Student: A tryptophan sits on a strand at this site on a GRAM domain-containing protein from Curtobacterium. How does the nanobody meet it?

Target: MGLGDAETVLARKNANFVIDEAAADAGLVRSIAAPGRFGMRRHEAAGGRLTLTPAVLWFRAHPFNVVRPTFGIPLDSIAELHDTSRNVSRQMQVVLQDGQRLTFVIWGVRAFIERIDQARAAL

Starting nanobody: QLQLVESGGGLVQAGGSMRLSCAASGTISKYEMGWHRQAPGKQRELVAKISSGILIYDDSVKGRFTISRDNTKNTVYLQMNSLKVEDTAVYYCAAKSFSGDEYDYWGQGTQVTVSS

Co-folded model of the target and the binder:
Amino acid sequence: MGLGDAETVLARKNANFVIDEAAADAGLVRSIAAPGRFGMRRHEAAGGRLTLTPAVLWFRAHPFNVVRPTFGIPLDSIAELHDTSRNVSRQMQVVLQDGQRLTFVIWGVRAFIERIDQARAAL
Amino acid sequence: QLQLVESGGGLVQAGGSMRLSCAASGTISKYEMGWHRQAPGKQRELVAKISSGILIYDDSVKGRFTISRDNTKNTVYLQMNSLKVEDTAVYYCAAKSFSGDEYDYWGQGTQVTVSS
């Protein structure tokens, strides 16, 4: 299911999805960021928007990015959410049930985690 | 030695919907599962995949196609809505181990034809 008018949107937030392998599990990030191409990713992050629905946390990259991942994180695939802000970087880390990790730079990390946790509890 | 069998293809009018199924001969939870398609004279391309539970879509199908998985039935689905003539292709189910660089297992394919 992609994003559509029929889905309930609980929250939206501008976000950068971190692509640099130093910041996330390179295997899953490569699968998301550059599926089907041999080339290496040149970008450290992709700007886009997170959209929270009752079942899925969607990321959609802005259309003008060279790397434009669009992917959904089913809420029941999330094991943990962490505020991993370091230095001046405001970061939310999503830990999946298999232990792999995705990192987003967002404003209001704690508040957004709380919104996601509320949606997860309603599952 | 996973075997994959696609079903559900056929003829549909533009704007219509179709659901593809991919039945696996064994446990699929440890694999990245994907749908690829190949139109005549074109290279096979990724349509959608599930990797570590994450749903990943090609830009050409975002908002119209939905990939899902039922691990208890070892089956992967592709719900295709708002079909366009350019979606006409043979659709293949494929599986890759997470450590692999290439898809190791492929189904035989199912034809989807979208008429105007």

Tutor: That is target Trp58, and binder Tyr57 rests against it. Most contacts come from the binder's CDR2, which pairs with the target strand at Gly72 and reaches the target's helical Leu28, Ser31 and Ile32. All structures and outcomes here are computed predictions about the interface, not measurements.

Student: What about the binder mutation Leu55Asn? Leu55 lies against target Gly72 and Pro74, with a backbone hydrogen bond to Gly72.

Tutor: Predicted affinity falls sharply, and no reliable pose emerges. A small polar amide probably covers the proline's nonpolar ring poorly. The starting design remains the parent sequence, on which candidates are built and against which they are judged.

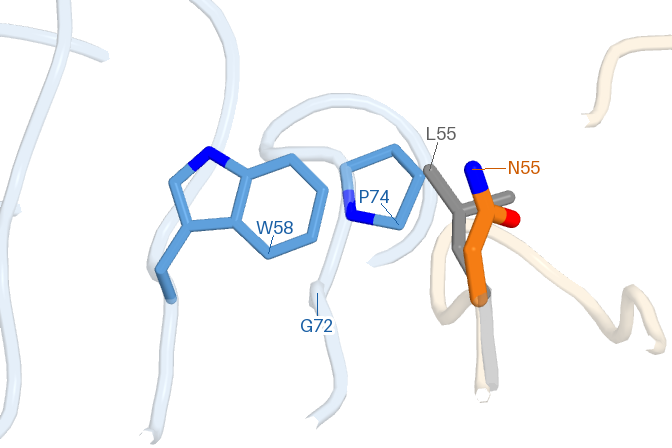
Leu55Asn is laid onto the parent pose near target Trp58, Gly72 and Pro74, with the old side chain gray, the new orange and the target blue. Throughout, dashed lines are the polar contacts of just the one model drawn; the discussion ignores those that don't recur across predictions.

Student: And Lys49Arg/Leu55Tyr/Ile56Leu? Besides Leu55, this replaces Lys49, which hydrogen-bonds to target Ser31, and Ile56, which touches target Ile32.

Tutor: This candidate is expected to be a much weaker binder. Its placement is uncertain, and no single mutation can be blamed.

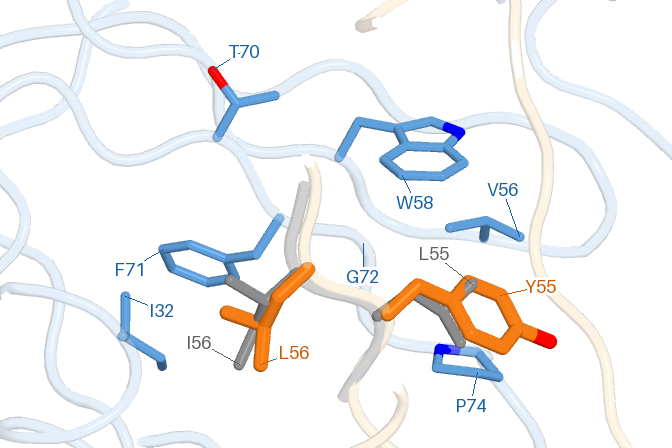
Leu55Tyr/Ile56Leu appears with target Ile32, Trp58, Gly72 and Pro74.

Student: Binder Ser51 only grazes target Leu28 and Ser31. What does Ser51Arg do?

Tutor: Predicted binding is improved, and this becomes the parent sequence. Arg51 lies against target Gly27, Leu28 and Ser31, while binder framework residue Thr66 picks up target Leu3. No salt bridge appears, so the likely benefit is a longer side chain covering the helix.

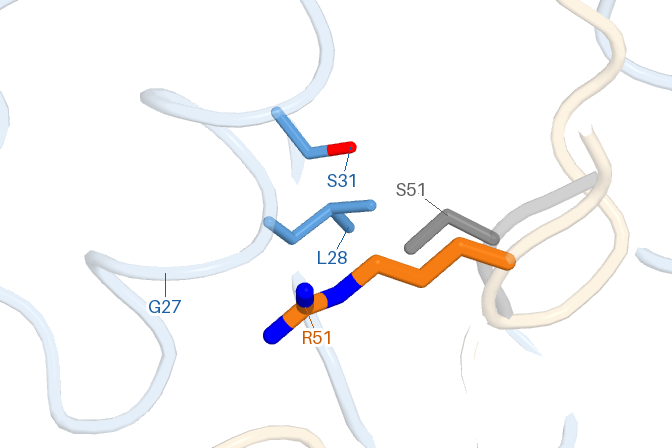
Ser51Arg is shown beside target Gly27, Leu28 and Ser31.

Student: How about Gly53Arg/Ile54Val/Leu55Tyr? Gly53 hardly reaches target Gly72, Pro74 and Ser77. Ile54 sits among target Leu28, Ile32, Phe71, Ile73, Leu96 and Leu102, and Leu55 meets target Gly72 and Pro74.

Tutor: Predicted affinity rises, and all three mutations join Arg51 in the parent sequence. Arg53 forms a salt bridge with target Asp76, hydrogen-bonds to its backbone and touches target Ser77. Val54 keeps target Leu28 and Phe71, and Tyr55 preserves the leucine's contacts. Binder Tyr57 gains a backbone hydrogen bond to target Thr70, binder Asp59 engages target Arg60 and Thr70, and the Thr66 contact disappears. Charge pairing and longer strand pairing plausibly help, though this candidate cannot apportion the credit.

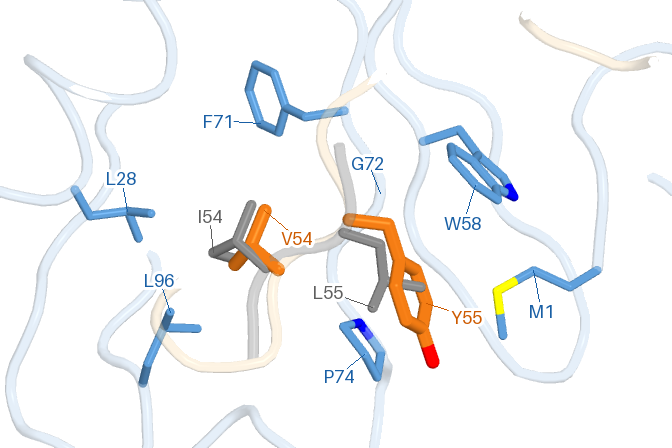
Ile54Val/Leu55Tyr is drawn with target Leu28, Phe71, Gly72 and Pro74.

Student: Binder Tyr55 now holds the backbone bond to target Gly72 and covers Pro74. What happens with Tyr55Thr?

Tutor: It is predicted to be very damaging, with no dependable pose. Threonine could offer the same backbone bond, so I suspect its short side chain leaves the proline poorly covered.

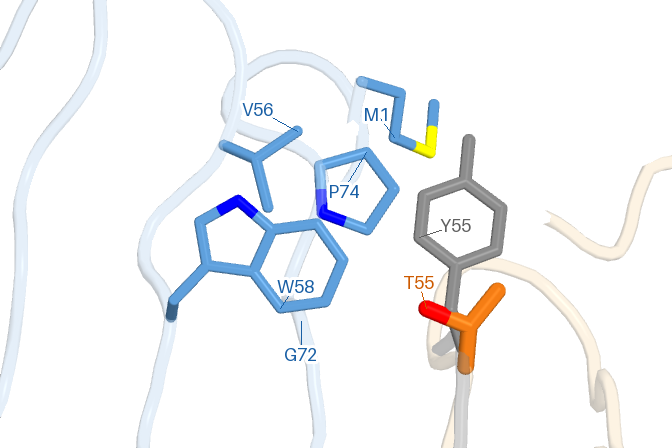
Tyr55Thr is overlaid on the parent pose near target Trp58, Gly72 and Pro74.

Student: Arg51Tyr/Tyr55Val/Tyr57Phe changes that same tyrosine, plus Arg51, against target Gly27 and Leu28, and Tyr57, against target Trp58 and Thr70. How does it fare?

Tutor: Predicted affinity is far lower, and the binding geometry is unresolved. Valine may share threonine's short reach, but the other mutations could matter as much.

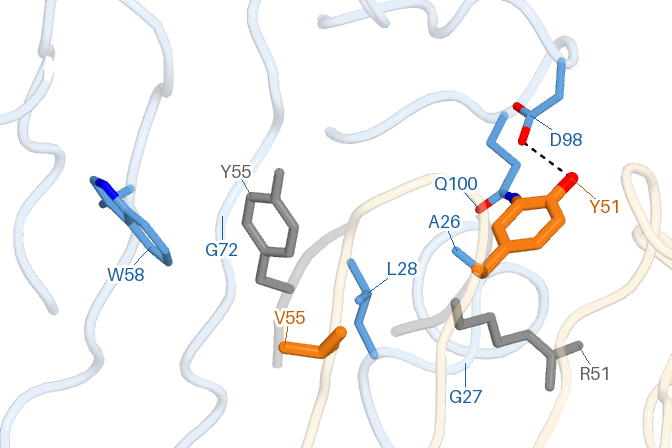
Arg51Tyr/Tyr55Val appears with target Gly27, Leu28, Trp58 and Gly72.

Student: What of Ile56Asn, where the binder's isoleucine leans on target Ile32?

Tutor: Predicted binding is greatly reduced. No trustworthy pose results, but burying an amide against a hydrocarbon side chain probably costs hydrogen bonds to water without replacing them.

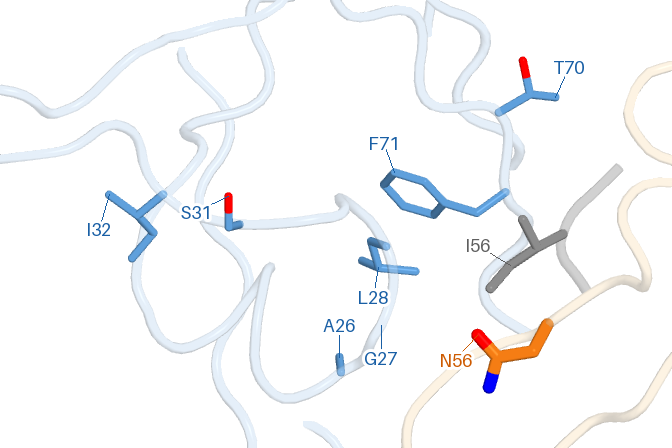
Ile56Asn is shown with target Leu28, Ser31, Ile32 and Phe71.

Student: And Lys49Tyr/Arg51Gly/Ser52Gly? Lys49 bonds to target Ser31, Arg51 covers target Gly27 and Leu28, and Ser52 touches that leucine while hydrogen-bonding to target Asp98.

Tutor: A far weaker binder is expected, and it cannot be placed reliably. The glycines remove side chains and may loosen the loop, while tyrosine may not reproduce lysine's bonds. These effects cannot be separated.

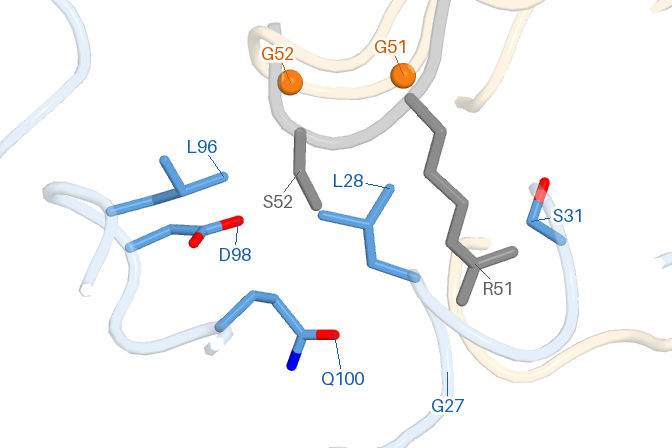
Arg51Gly/Ser52Gly is laid onto the parent pose beside target Gly27, Leu28 and Asp98.

Student: Ser52Phe/Arg53Ile/Val54Ile replaces the binder's partners for target Asp98, Asp76 and Phe71, respectively. What follows?

Tutor: Predicted affinity drops steeply, leaving the pose in doubt. Neither phenylalanine nor isoleucine has a side chain that can hydrogen-bond to an aspartate, which may be part of the reason.

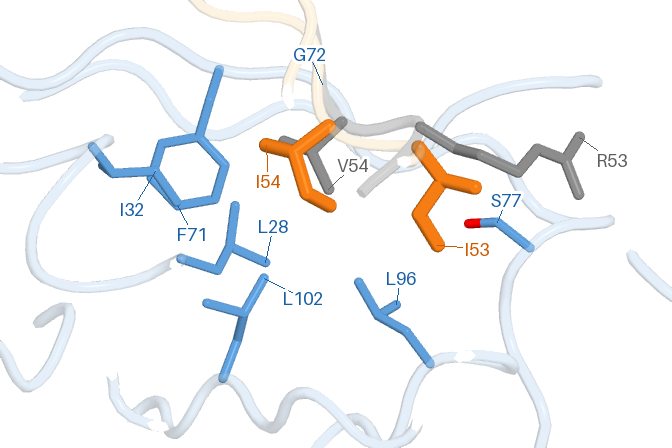
Arg53Ile/Val54Ile is superimposed on the parent pose near target Leu28, Phe71, Ser77 and Leu96.

Student: What about Tyr57Thr alone? The tyrosine rests on target Trp58, and its backbone pairs with target Thr70.

Tutor: That mutation is predicted to be severely damaging, and no convincing complex forms. Threonine generally suits strands, so the loss suggests that the large ring against the tryptophan matters.

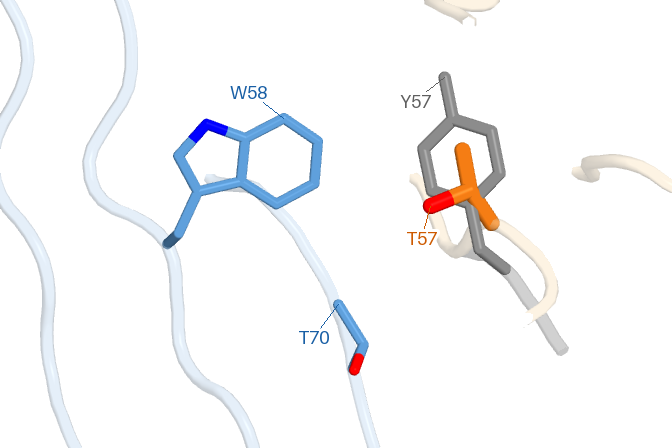
Tyr57Thr is drawn with target Trp58 and Thr70.

Student: And Val54Tyr/Tyr57Arg/Asp58Pro? Alongside that tyrosine, it changes Val54, against target Leu28 and Phe71, and binder Asp58, which just brushes target Arg37.

Tutor: Predicted binding is much reduced, with no settled pose. Crowding at 54, loss of the ring at 57 and a constrained backbone at 58 are all possible causes.

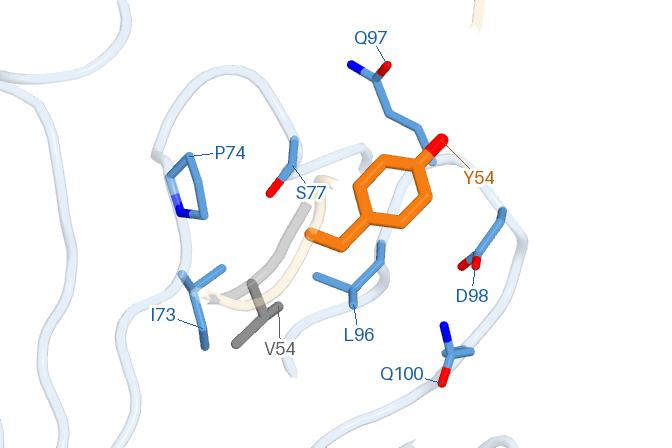
Val54Tyr appears with target Ile73, Pro74, Leu96 and Asp98.

Student: How does Arg51Ser/Tyr55Phe/Ile56Tyr do? The old residues meet target Gly27 and Leu28, Gly72 and Pro74, and Ile32, in that order.

Tutor: It is expected to bind far more weakly, and its contacts are uncertain. It undoes the favorable Ser51Arg and adds bulk at 56, so it says little about phenylalanine at 55.

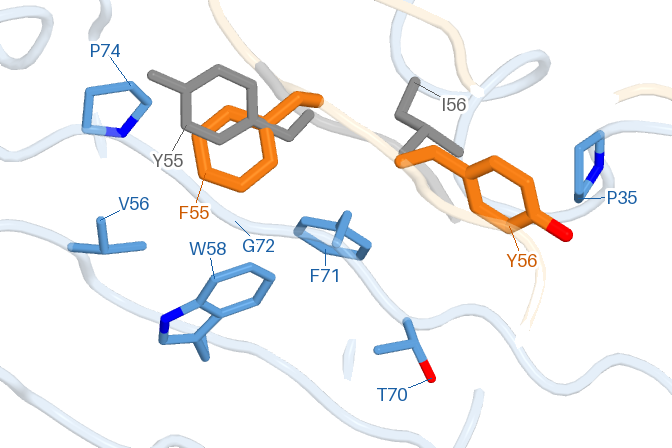
Tyr55Phe/Ile56Tyr is shown with target Trp58, Phe71, Gly72 and Pro74.

Student: What about Arg51Gly/Arg53Gly/Val54Ile? Arg51 covers the target helix at Gly27 and Leu28, Arg53 engages target Asp76 and Ser77, and Val54 touches target Leu28 and Phe71.

Tutor: Predicted affinity is much lower, and no clear pose is found. Losing both arginines plausibly strips contacts from the loop, though the isoleucine may contribute too.

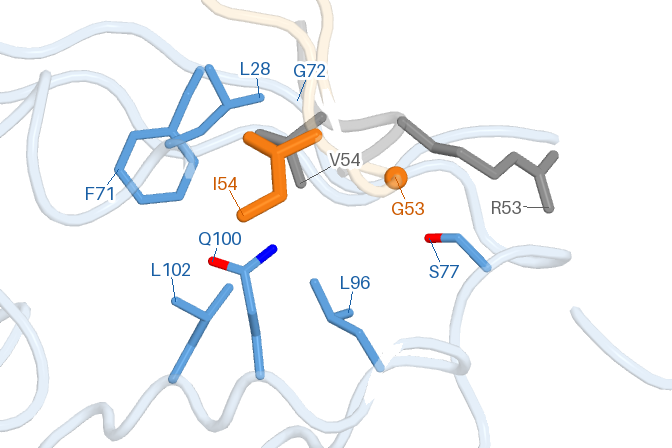
Arg53Gly/Val54Ile is drawn with target Leu28, Phe71, Ser77 and Leu96.

Student: And Tyr55Trp, at the binder position that meets target Gly72 and Pro74?

Tutor: It is predicted to be strongly damaging. Yet Trp55 keeps the backbone bond and touches target Val56, Trp58, Gly72 and Pro74. Binder Arg53 loses its packing against target Asp76, so the larger ring may shift the loop, but the contacts do not fully explain so large a drop.

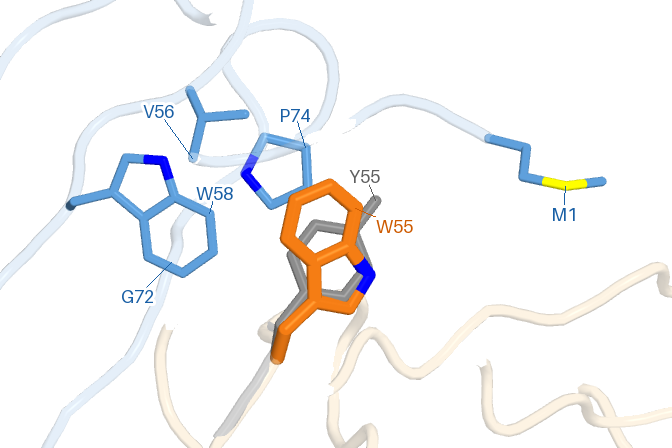
Tyr55Trp appears beside target Val56, Trp58, Gly72 and Pro74.

Student: What does Val54Ile do by itself, given that the valine touches target Leu28 and Phe71?

Tutor: Predicted affinity falls a long way. Ile54 keeps those contacts and adds target Ile73 and Leu96, but binder Ser52 loses target Leu28, and binder Arg53 loses its hydrogen bond to the backbone of target Asp76. The starting design accommodates isoleucine, so its extra bulk probably interferes specifically with this altered loop. It may also contribute to the losses in the combinations containing Val54Ile.

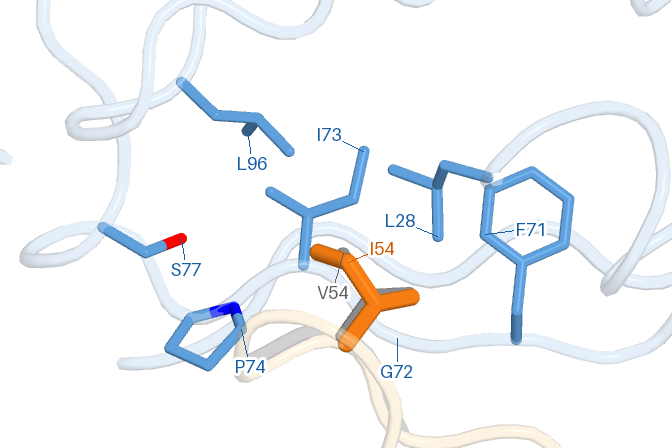
Val54Ile is shown among target Leu28, Phe71, Ile73 and Leu96.

Student: And Tyr55Pro, replacing the residue that bonds to target Gly72 and lies over Pro74?

Tutor: Predicted binding is heavily reduced, without a credible pose. Proline lacks a backbone amide hydrogen and fits strands poorly, so it likely disrupts the pairing.

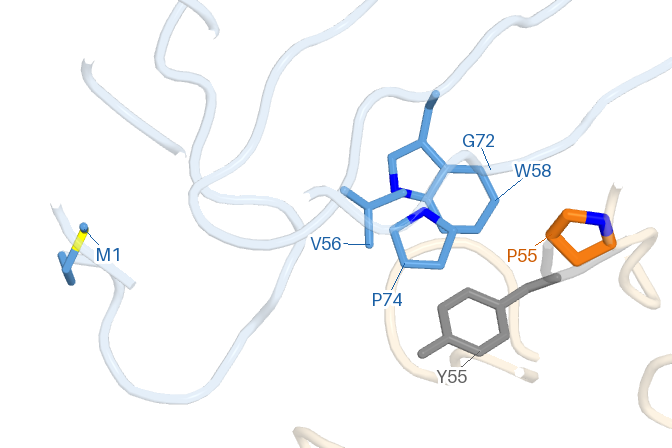
Tyr55Pro is laid onto the parent pose near target Trp58, Gly72 and Pro74.

Student: Which design comes out best overall?

Tutor: The one carrying Ser51Arg/Gly53Arg/Ile54Val/Leu55Tyr. It is expected to be a much stronger binder than the start, and its interface is confidently predicted.

Its sequence is: QLQLVESGGGLVQAGGSMRLSCAASGTISKYEMGWHRQAPGKQRELVAKIRSRVYIYDDSVKGRFTISRDNTKNTVYLQMNSLKVEDTAVYYCAAKSFSGDEYDYWGQGTQVTVSS

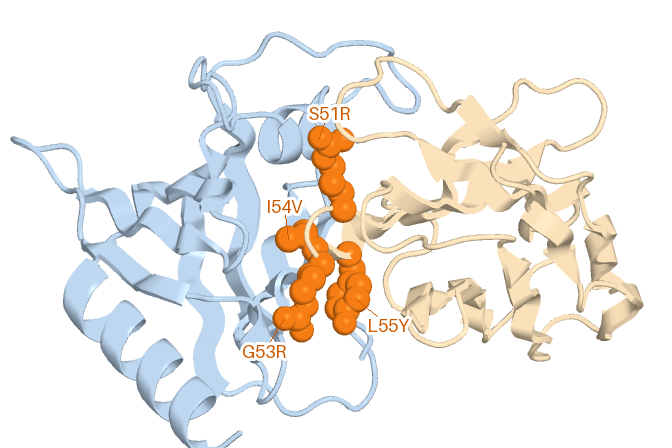
The whole final complex shows the target in pale blue and the binder in pale orange, with side chains that differ from the start as orange spheres.

Student: So what does this target want from a binder?

Tutor: The predictions favor a CDR2 whose backbone pairs with target Gly72 and Thr70 through binder positions 55 and 57. Along that stretch, they favor compact Val54 against target Leu28 and Phe71, Tyr55 over target Pro74, nonpolar Ile56 against target Ile32, and aromatic Tyr57 on target Trp58.

Around this core, they favor long Arg51 across the target helix and positive Arg53 by target Asp76. The modelled interface also has hydrogen bonds from binder Glu32 and Lys49 to target Ser31 and from binder Ser52 to target Asp98. Binder framework residues Glu45 and Asp59 form salt bridges with target Arg37 and Arg60, respectively.

The predictions argue against small polar residues at binder positions 55 to 57, proline or tryptophan at 55, and isoleucine at 54 in the final loop. Extra packing appears to be a poor trade when it disturbs neighboring contacts.